# Fitting a nanobody to a DUF86 domain-containing protein

How do you grip a surface that mixes charged side chains, exposed backbone and hydrophobic patches? Covering the nonpolar parts helps, but each polar group pulled out of water needs a new partner. That is the problem posed by this site, made of helices and a connecting loop, on a DUF86 domain-containing protein from Hymenobacter.

Target: MKEGRIDSRQRLLHMLEAIAEVQGFVAGVSRAEFDLDHRTLFACVRGVEILGEAARHVADEIKAQYPEINWRGIVDLRNFVVHQYFAIDNEALWLVIHDHLPVLKPQLERVLQALSV

Starting nanobody (VHH): QVQLQESGGGLVQAGGSLRLSCAASGSITRLNNMGWYRQAPGKLRELVAAITDKGYTYYADSVKGRFTISRDNAKNTVYLQMNSLKAEDTAVYYCNAYLGVGLVNEEYWGQGTQVTVSS

Numbering runs sequentially along each chain, with no antibody scheme. All structures, gains, losses and neutral effects here are computed estimates, not measurements.

## 1. Positions 54 and 56

With glutamate in place of Lys54 and glycine in place of Tyr56, the nanobody is predicted to be a stronger binder than the starting design. In CDR2, Lys54 has no steady contact, whereas Glu54 forms a salt bridge with target Arg72, despite lying near the target's acidic Asp60. Gly56 gives up the tyrosine's packing against Asp60. Better charge pairing or reduced bulk could be responsible, and both edits enter the running best.

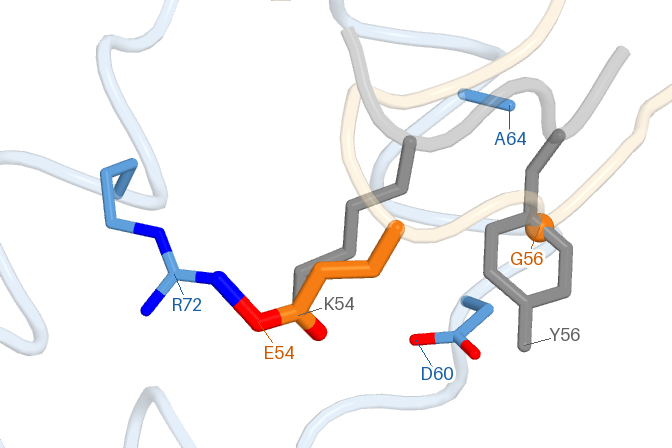
Glutamate in place of Lys54 and glycine in place of Tyr56, with old side chains gray, new ones orange, and target Asp60, Ala64 and Arg72 blue. Dashes in these pictures mark polar contacts in a single prediction; the discussion ignores those that don't recur across predictions.

## 2. Position 33

For alanine in place of Asn33, the prediction is favorable. This CDR1 asparagine hydrogen-bonds to the backbone of target Lys63 and Ala64 and rests against target Pro67, which alanine only grazes. Lost contacts do not explain a gain, though perhaps those bonds never repay the cost of burying an amide. Ala33 is kept.

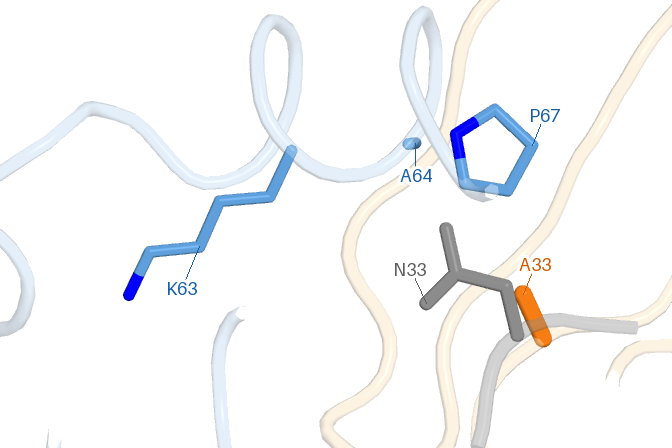
Alanine in place of Asn33, with target Lys63, Ala64 and Pro67.

## 3. Position 30

The variant with glutamate in place of Arg30 is predicted to bind about as well as the running best. In CDR1, a like-charge encounter with target Arg72 becomes a salt bridge, but the arginine's packing there disappears. The effects may cancel, and Arg30 stays.

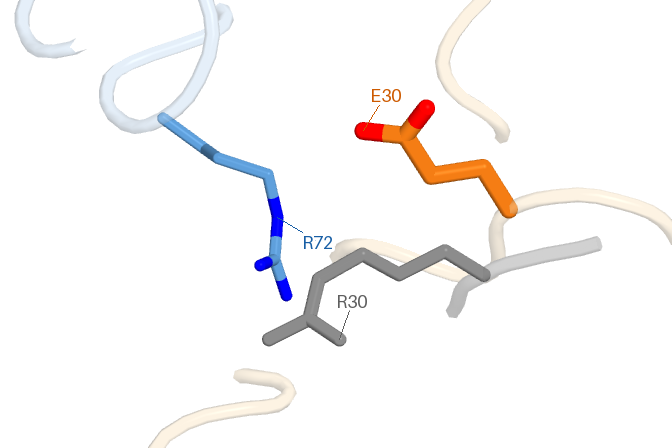
Glutamate in place of Arg30, with target Arg72.

## 4. Positions 56 and 103

Our model suggests that glutamine in place of Gly56 with lysine in place of Leu103 greatly hinders recognition. In CDR3, Leu103 sits against target Gly73, Leu77, Phe80 and His100. The variant cannot be placed reliably and is dropped. A charge on that largely nonpolar patch is a plausible cost, but Gln56 may contribute.

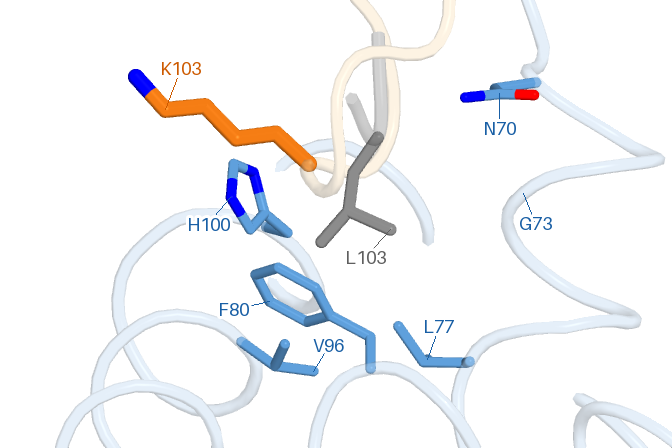
Lysine in place of Leu103, with target Gly73, Leu77, Phe80 and His100.

## 5. Positions 32 and 104

With aspartate in place of Asn32 and serine in place of Val104, the nanobody is a weaker predicted binder than the running best. Asp32 loses CDR1's hydrogen bond to target Asn70, while Ser104 keeps CDR3's backbone bond to it. Binder Glu54 also loses its salt bridge to target Arg72. Those losses may explain the decline, and neither edit is kept.

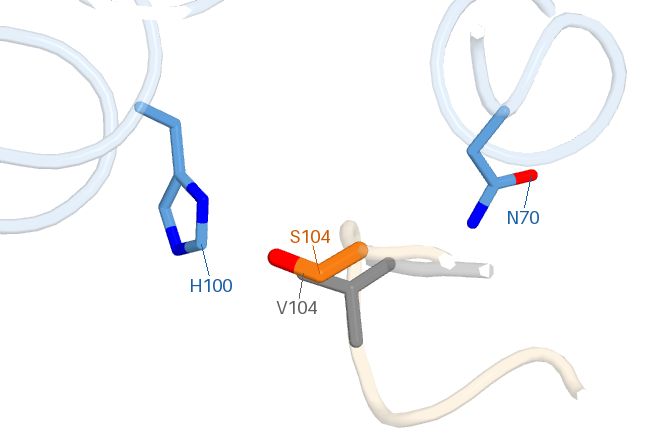
Serine in place of Val104, with target Asn70 and His100.

## 6. Positions 101 and 104

Proline in place of Val101 with glycine in place of Val104 is computed to be favorable. Position 101 has no lasting target contact either way, and Gly104 retains the backbone bond to target Asn70. Binder Asn105 trades a hydrogen bond to the backbone of target Ile69 for one to that of Glu68, while binder Asn32 lets go of Asn70. Proline restricts a backbone and glycine frees it, so CDR3 may settle more comfortably. Both edits carry forward.

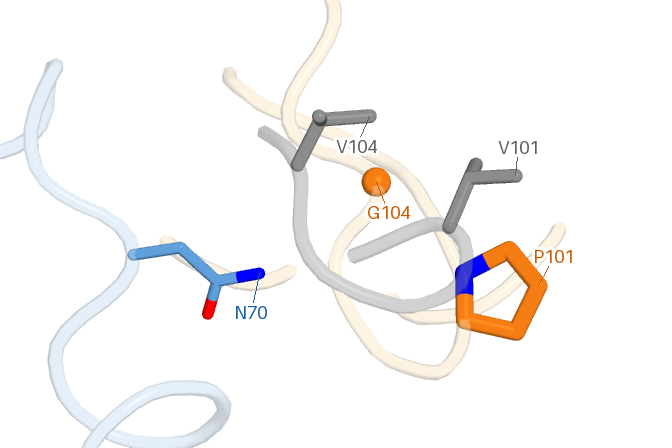
Proline in place of Val101 and glycine in place of Val104, with target Asn70.

## 7. Positions 58 and 98

The variant with glutamine in place of Tyr58 and isoleucine in place of Tyr98 is expected to bind far worse. In the running best, CDR2's Tyr58 lies across target Glu61, Ala64 and Gln65, and CDR3's Tyr98 covers target Pro67 and Glu68. No dependable complex emerges for the variant, possibly for want of those broad aromatic faces.

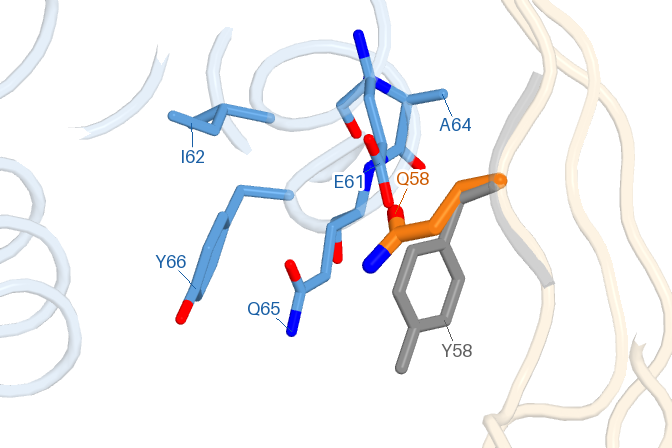
Glutamine in place of Tyr58, overlaid on the earlier pose, with target Glu61, Ala64 and Gln65.

## 8. Position 32

Our model suggests that valine in place of Asn32 severely hinders recognition. Asn32 now only brushes target Asn70, whereas valine leans on target Arg72. Binder Arg30 gains a salt bridge to target Asp76, but binder Leu103 and Asn105 lose hydrogen bonds to target Asn70 and Pro67, respectively. This single branched side chain in CDR1 seems to unsettle CDR3.

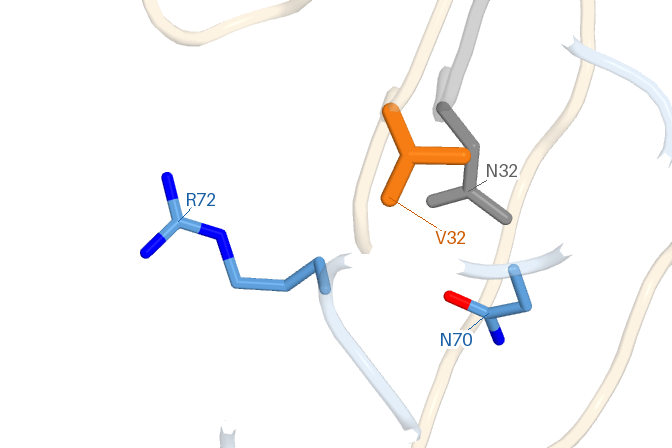
Valine in place of Asn32, with target Asn70 and Arg72.

## 9. Positions 58 and 103

Set against the running best, the variant with phenylalanine in place of Tyr58 and tryptophan in place of Leu103 is a weaker predicted binder. Both new residues keep their predecessors' contacts, and Trp103 adds target Ile74. Binder Glu54 comes near the like charge of target Asp60, but otherwise the contacts offer little explanation.

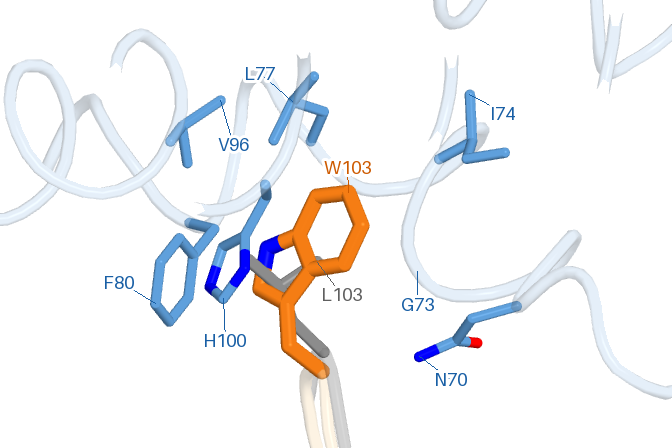
Tryptophan in place of Leu103, with target Ile74, Leu77, Phe80 and His100.

## 10. Positions 52 and 105

For tyrosine in place of Thr52 with threonine in place of Asn105, the prediction is strongly unfavorable. In CDR2, Tyr52 still packs against target Ala64, adding Pro67 and hydrogen bonds to the target backbone. In CDR3, Thr105 loses asparagine's bonds to the backbone of target Pro67 and Glu68. Threonine may lack the reach, or the new ring may displace the binder.

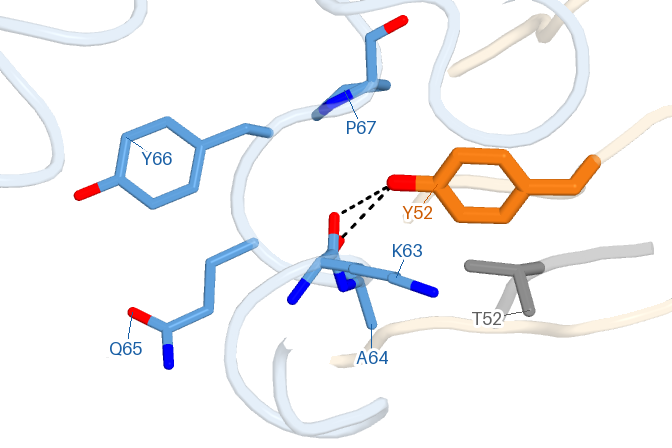
Tyrosine in place of Thr52, with target Lys63, Ala64 and Pro67.

## 11. Positions 57 and 58

The variant with serine in place of Thr57 and leucine in place of Tyr58 is predicted to bind much worse. Its placement is too uncertain to read contacts from. Thr57 only skims target Glu61 and Ala64, while Tyr58 rests on both, so losing the ring is the likelier cause.

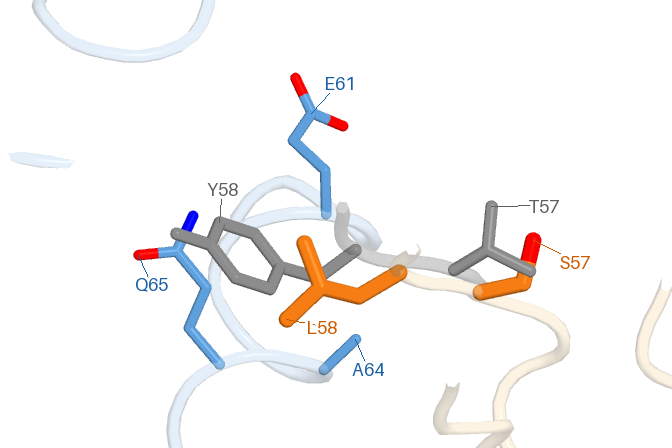
Serine in place of Thr57 and leucine in place of Tyr58, with target Glu61, Ala64 and Gln65.

## 12. Positions 54 and 104

Our model suggests that aspartate in place of Glu54 with leucine in place of Gly104 sharply hinders recognition. Glu54 has no steady partner in the running best, while Asp54 sits near the like charge of target Asp60. Leu104 meets target His100 and Val103 but loses the backbone bond to target Asn70. Charge repulsion and a displaced loop could both count.

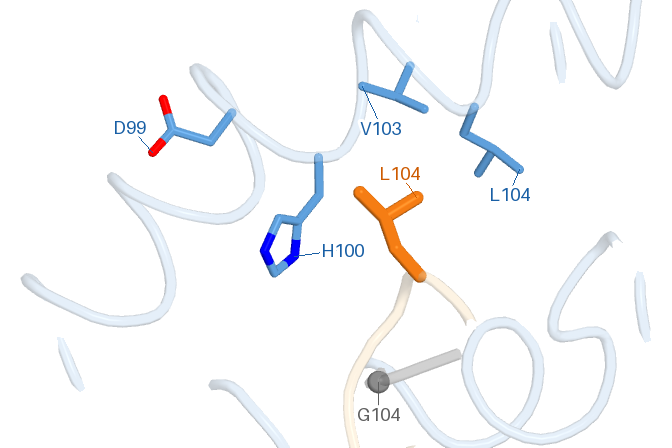
Leucine in place of Gly104, with the old binder overlaid on the new pose, beside target His100 and Val103.

## 13. Positions 58 and 103

With aspartate in place of Tyr58 and histidine in place of Leu103, the nanobody is a far weaker predicted binder than the running best. It finds no trustworthy pose. Judging from the old contacts, Asp58 would bring an acid toward target Glu61, and His103 a polar ring toward target Leu77 and Phe80.

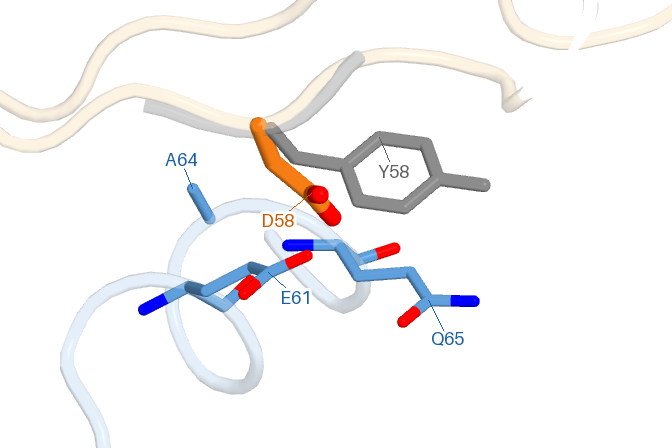
Aspartate in place of Tyr58, overlaid on the earlier pose, with target Glu61, Ala64 and Gln65.

## 14. Positions 58 and 104

Asparagine in place of Tyr58 with glutamine in place of Gly104 is computed to be highly unfavorable. Asn58 keeps target Ala64 and Gln65 but no longer covers Glu61. Gln104 retains its backbone bond to target Asn70, yet neighboring Leu103 loses its own, along with its contact with target Phe80. A new salt bridge from binder Glu54 to target Lys63 apparently cannot compensate.

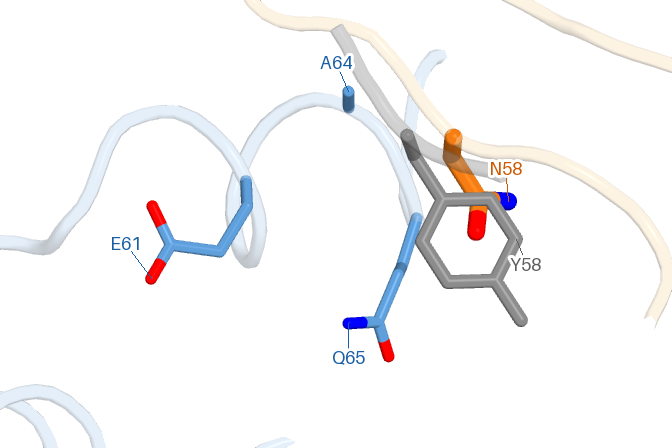
Asparagine in place of Tyr58, with target Glu61, Ala64 and Gln65.

## 15. Positions 56 and 103

The variant with phenylalanine in place of Gly56 and tryptophan in place of Leu103 is expected to bind far worse. Phe56 presses on target Asp60, which glycine hardly reaches, and Trp103 gains target Ile74 while losing Phe80. Two bulkier residues may keep the binder from seating well.

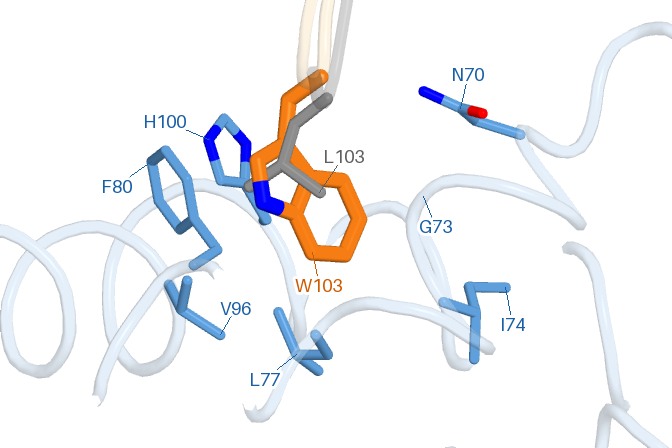
Tryptophan in place of Leu103, with target Ile74, Leu77, Phe80 and His100.

## 16. Position 50

Our model suggests that serine in place of Ala50 leaves recognition about the same. In CDR2, a glancing contact with target Ala64 becomes a hydrogen bond to its backbone. That bond may merely replace one with water, so Ala50 stays.

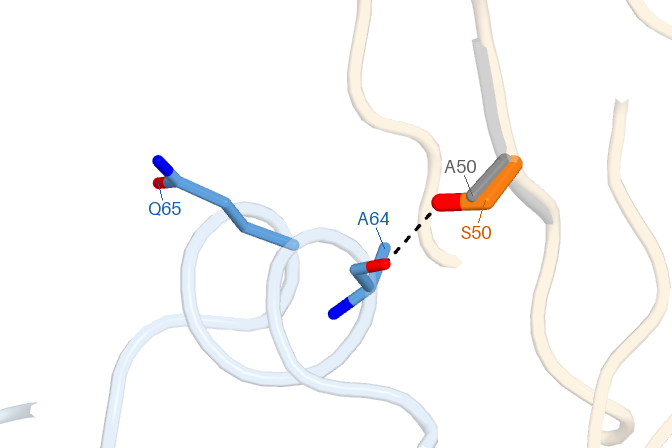
Serine in place of Ala50, with target Ala64 and Gln65.

## 17. Positions 98 and 102

Alanine in place of both Tyr98 and Gly102 gives a much weaker predicted binder than the running best. Tyr98 covers target Pro67 and Glu68, and Gly102's backbone bonds to target Asn70. The variant has no reliable placement. Either the missing ring or an extra methyl in the loop could be responsible.

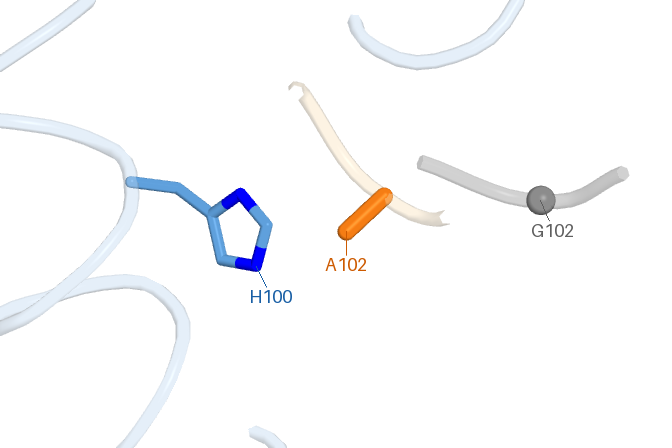
Alanine in place of Gly102, overlaid on the earlier pose, with target His100.

## 18. Positions 58 and 98

For arginine in place of Tyr58 with methionine in place of Tyr98, the prediction is strongly unfavorable. Arginine could in principle pair with target Glu61, but no convincing complex appears. Flexible chains may be poor substitutes for flat rings over target Ala64 and Pro67.

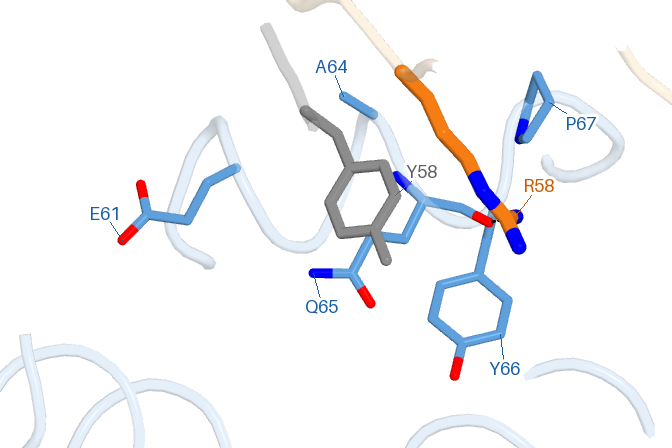
Arginine in place of Tyr58, with target Glu61, Ala64, Gln65 and Pro67.

## 19. Positions 58 and 98

The variant with glutamine in place of Tyr58 and leucine in place of Tyr98 is predicted to bind far worse. As with isoleucine in trial 7, its position on the target is unresolved. An amide and an aliphatic chain together seem unable to replace the tyrosines' packing.

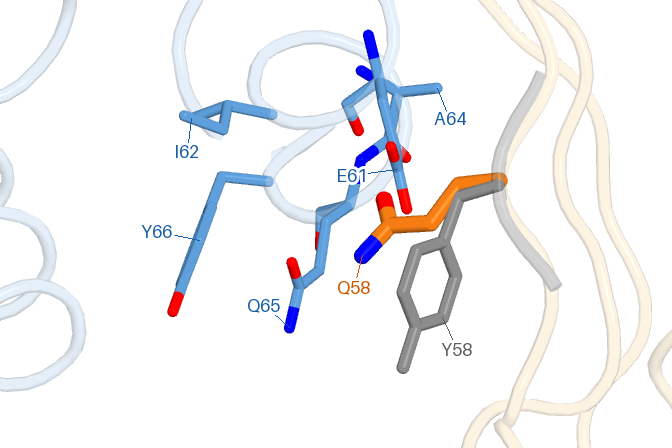
Glutamine in place of Tyr58, overlaid on the earlier pose, with target Glu61, Ala64 and Gln65.

## What this target wants

The overall best comes from trial 6 and carries Ala33, Glu54, Gly56, Pro101 and Gly104. It is predicted to bind far better than the start, with a confidently modelled interface.

Final nanobody: QVQLQESGGGLVQAGGSLRLSCAASGSITRLNAMGWYRQAPGKLRELVAAITDEGGTYYADSVKGRFTISRDNAKNTVYLQMNSLKAEDTAVYYCNAYLGPGLGNEEYWGQGTQVTVSS

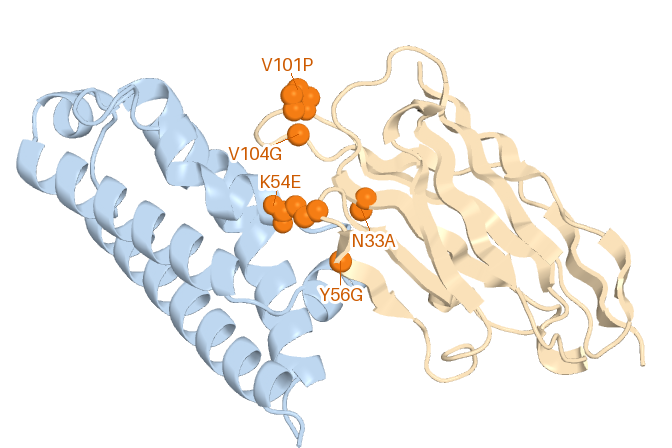
The final complex, with the target pale blue, the binder pale orange and side chains that differ from the start as orange spheres.

The predictions favor a CDR3 whose backbone at Gly102, Leu103 and Gly104 hydrogen-bonds to target Asn70, with binder Asn105 bonding to the backbone of target Pro67 and Glu68. They favor leucine at binder position 103 for the patch around target Leu77 and Phe80, and tyrosines at binder positions 58 and 98 over target Ala64 and Pro67. These preferences come from paired edits, so each residue's share is uncertain. Binder Asp53, never edited, supplies a salt bridge to target Arg72.

Single edits to the binder favor alanine over asparagine at 33 and asparagine over valine at 32. The paired results argue against adding bulk at 56 or 104, removing the rings at 58 and 98, or putting a charged, polar or oversized residue at 103. An extra salt bridge or hydrogen bond does not by itself ensure better predicted binding.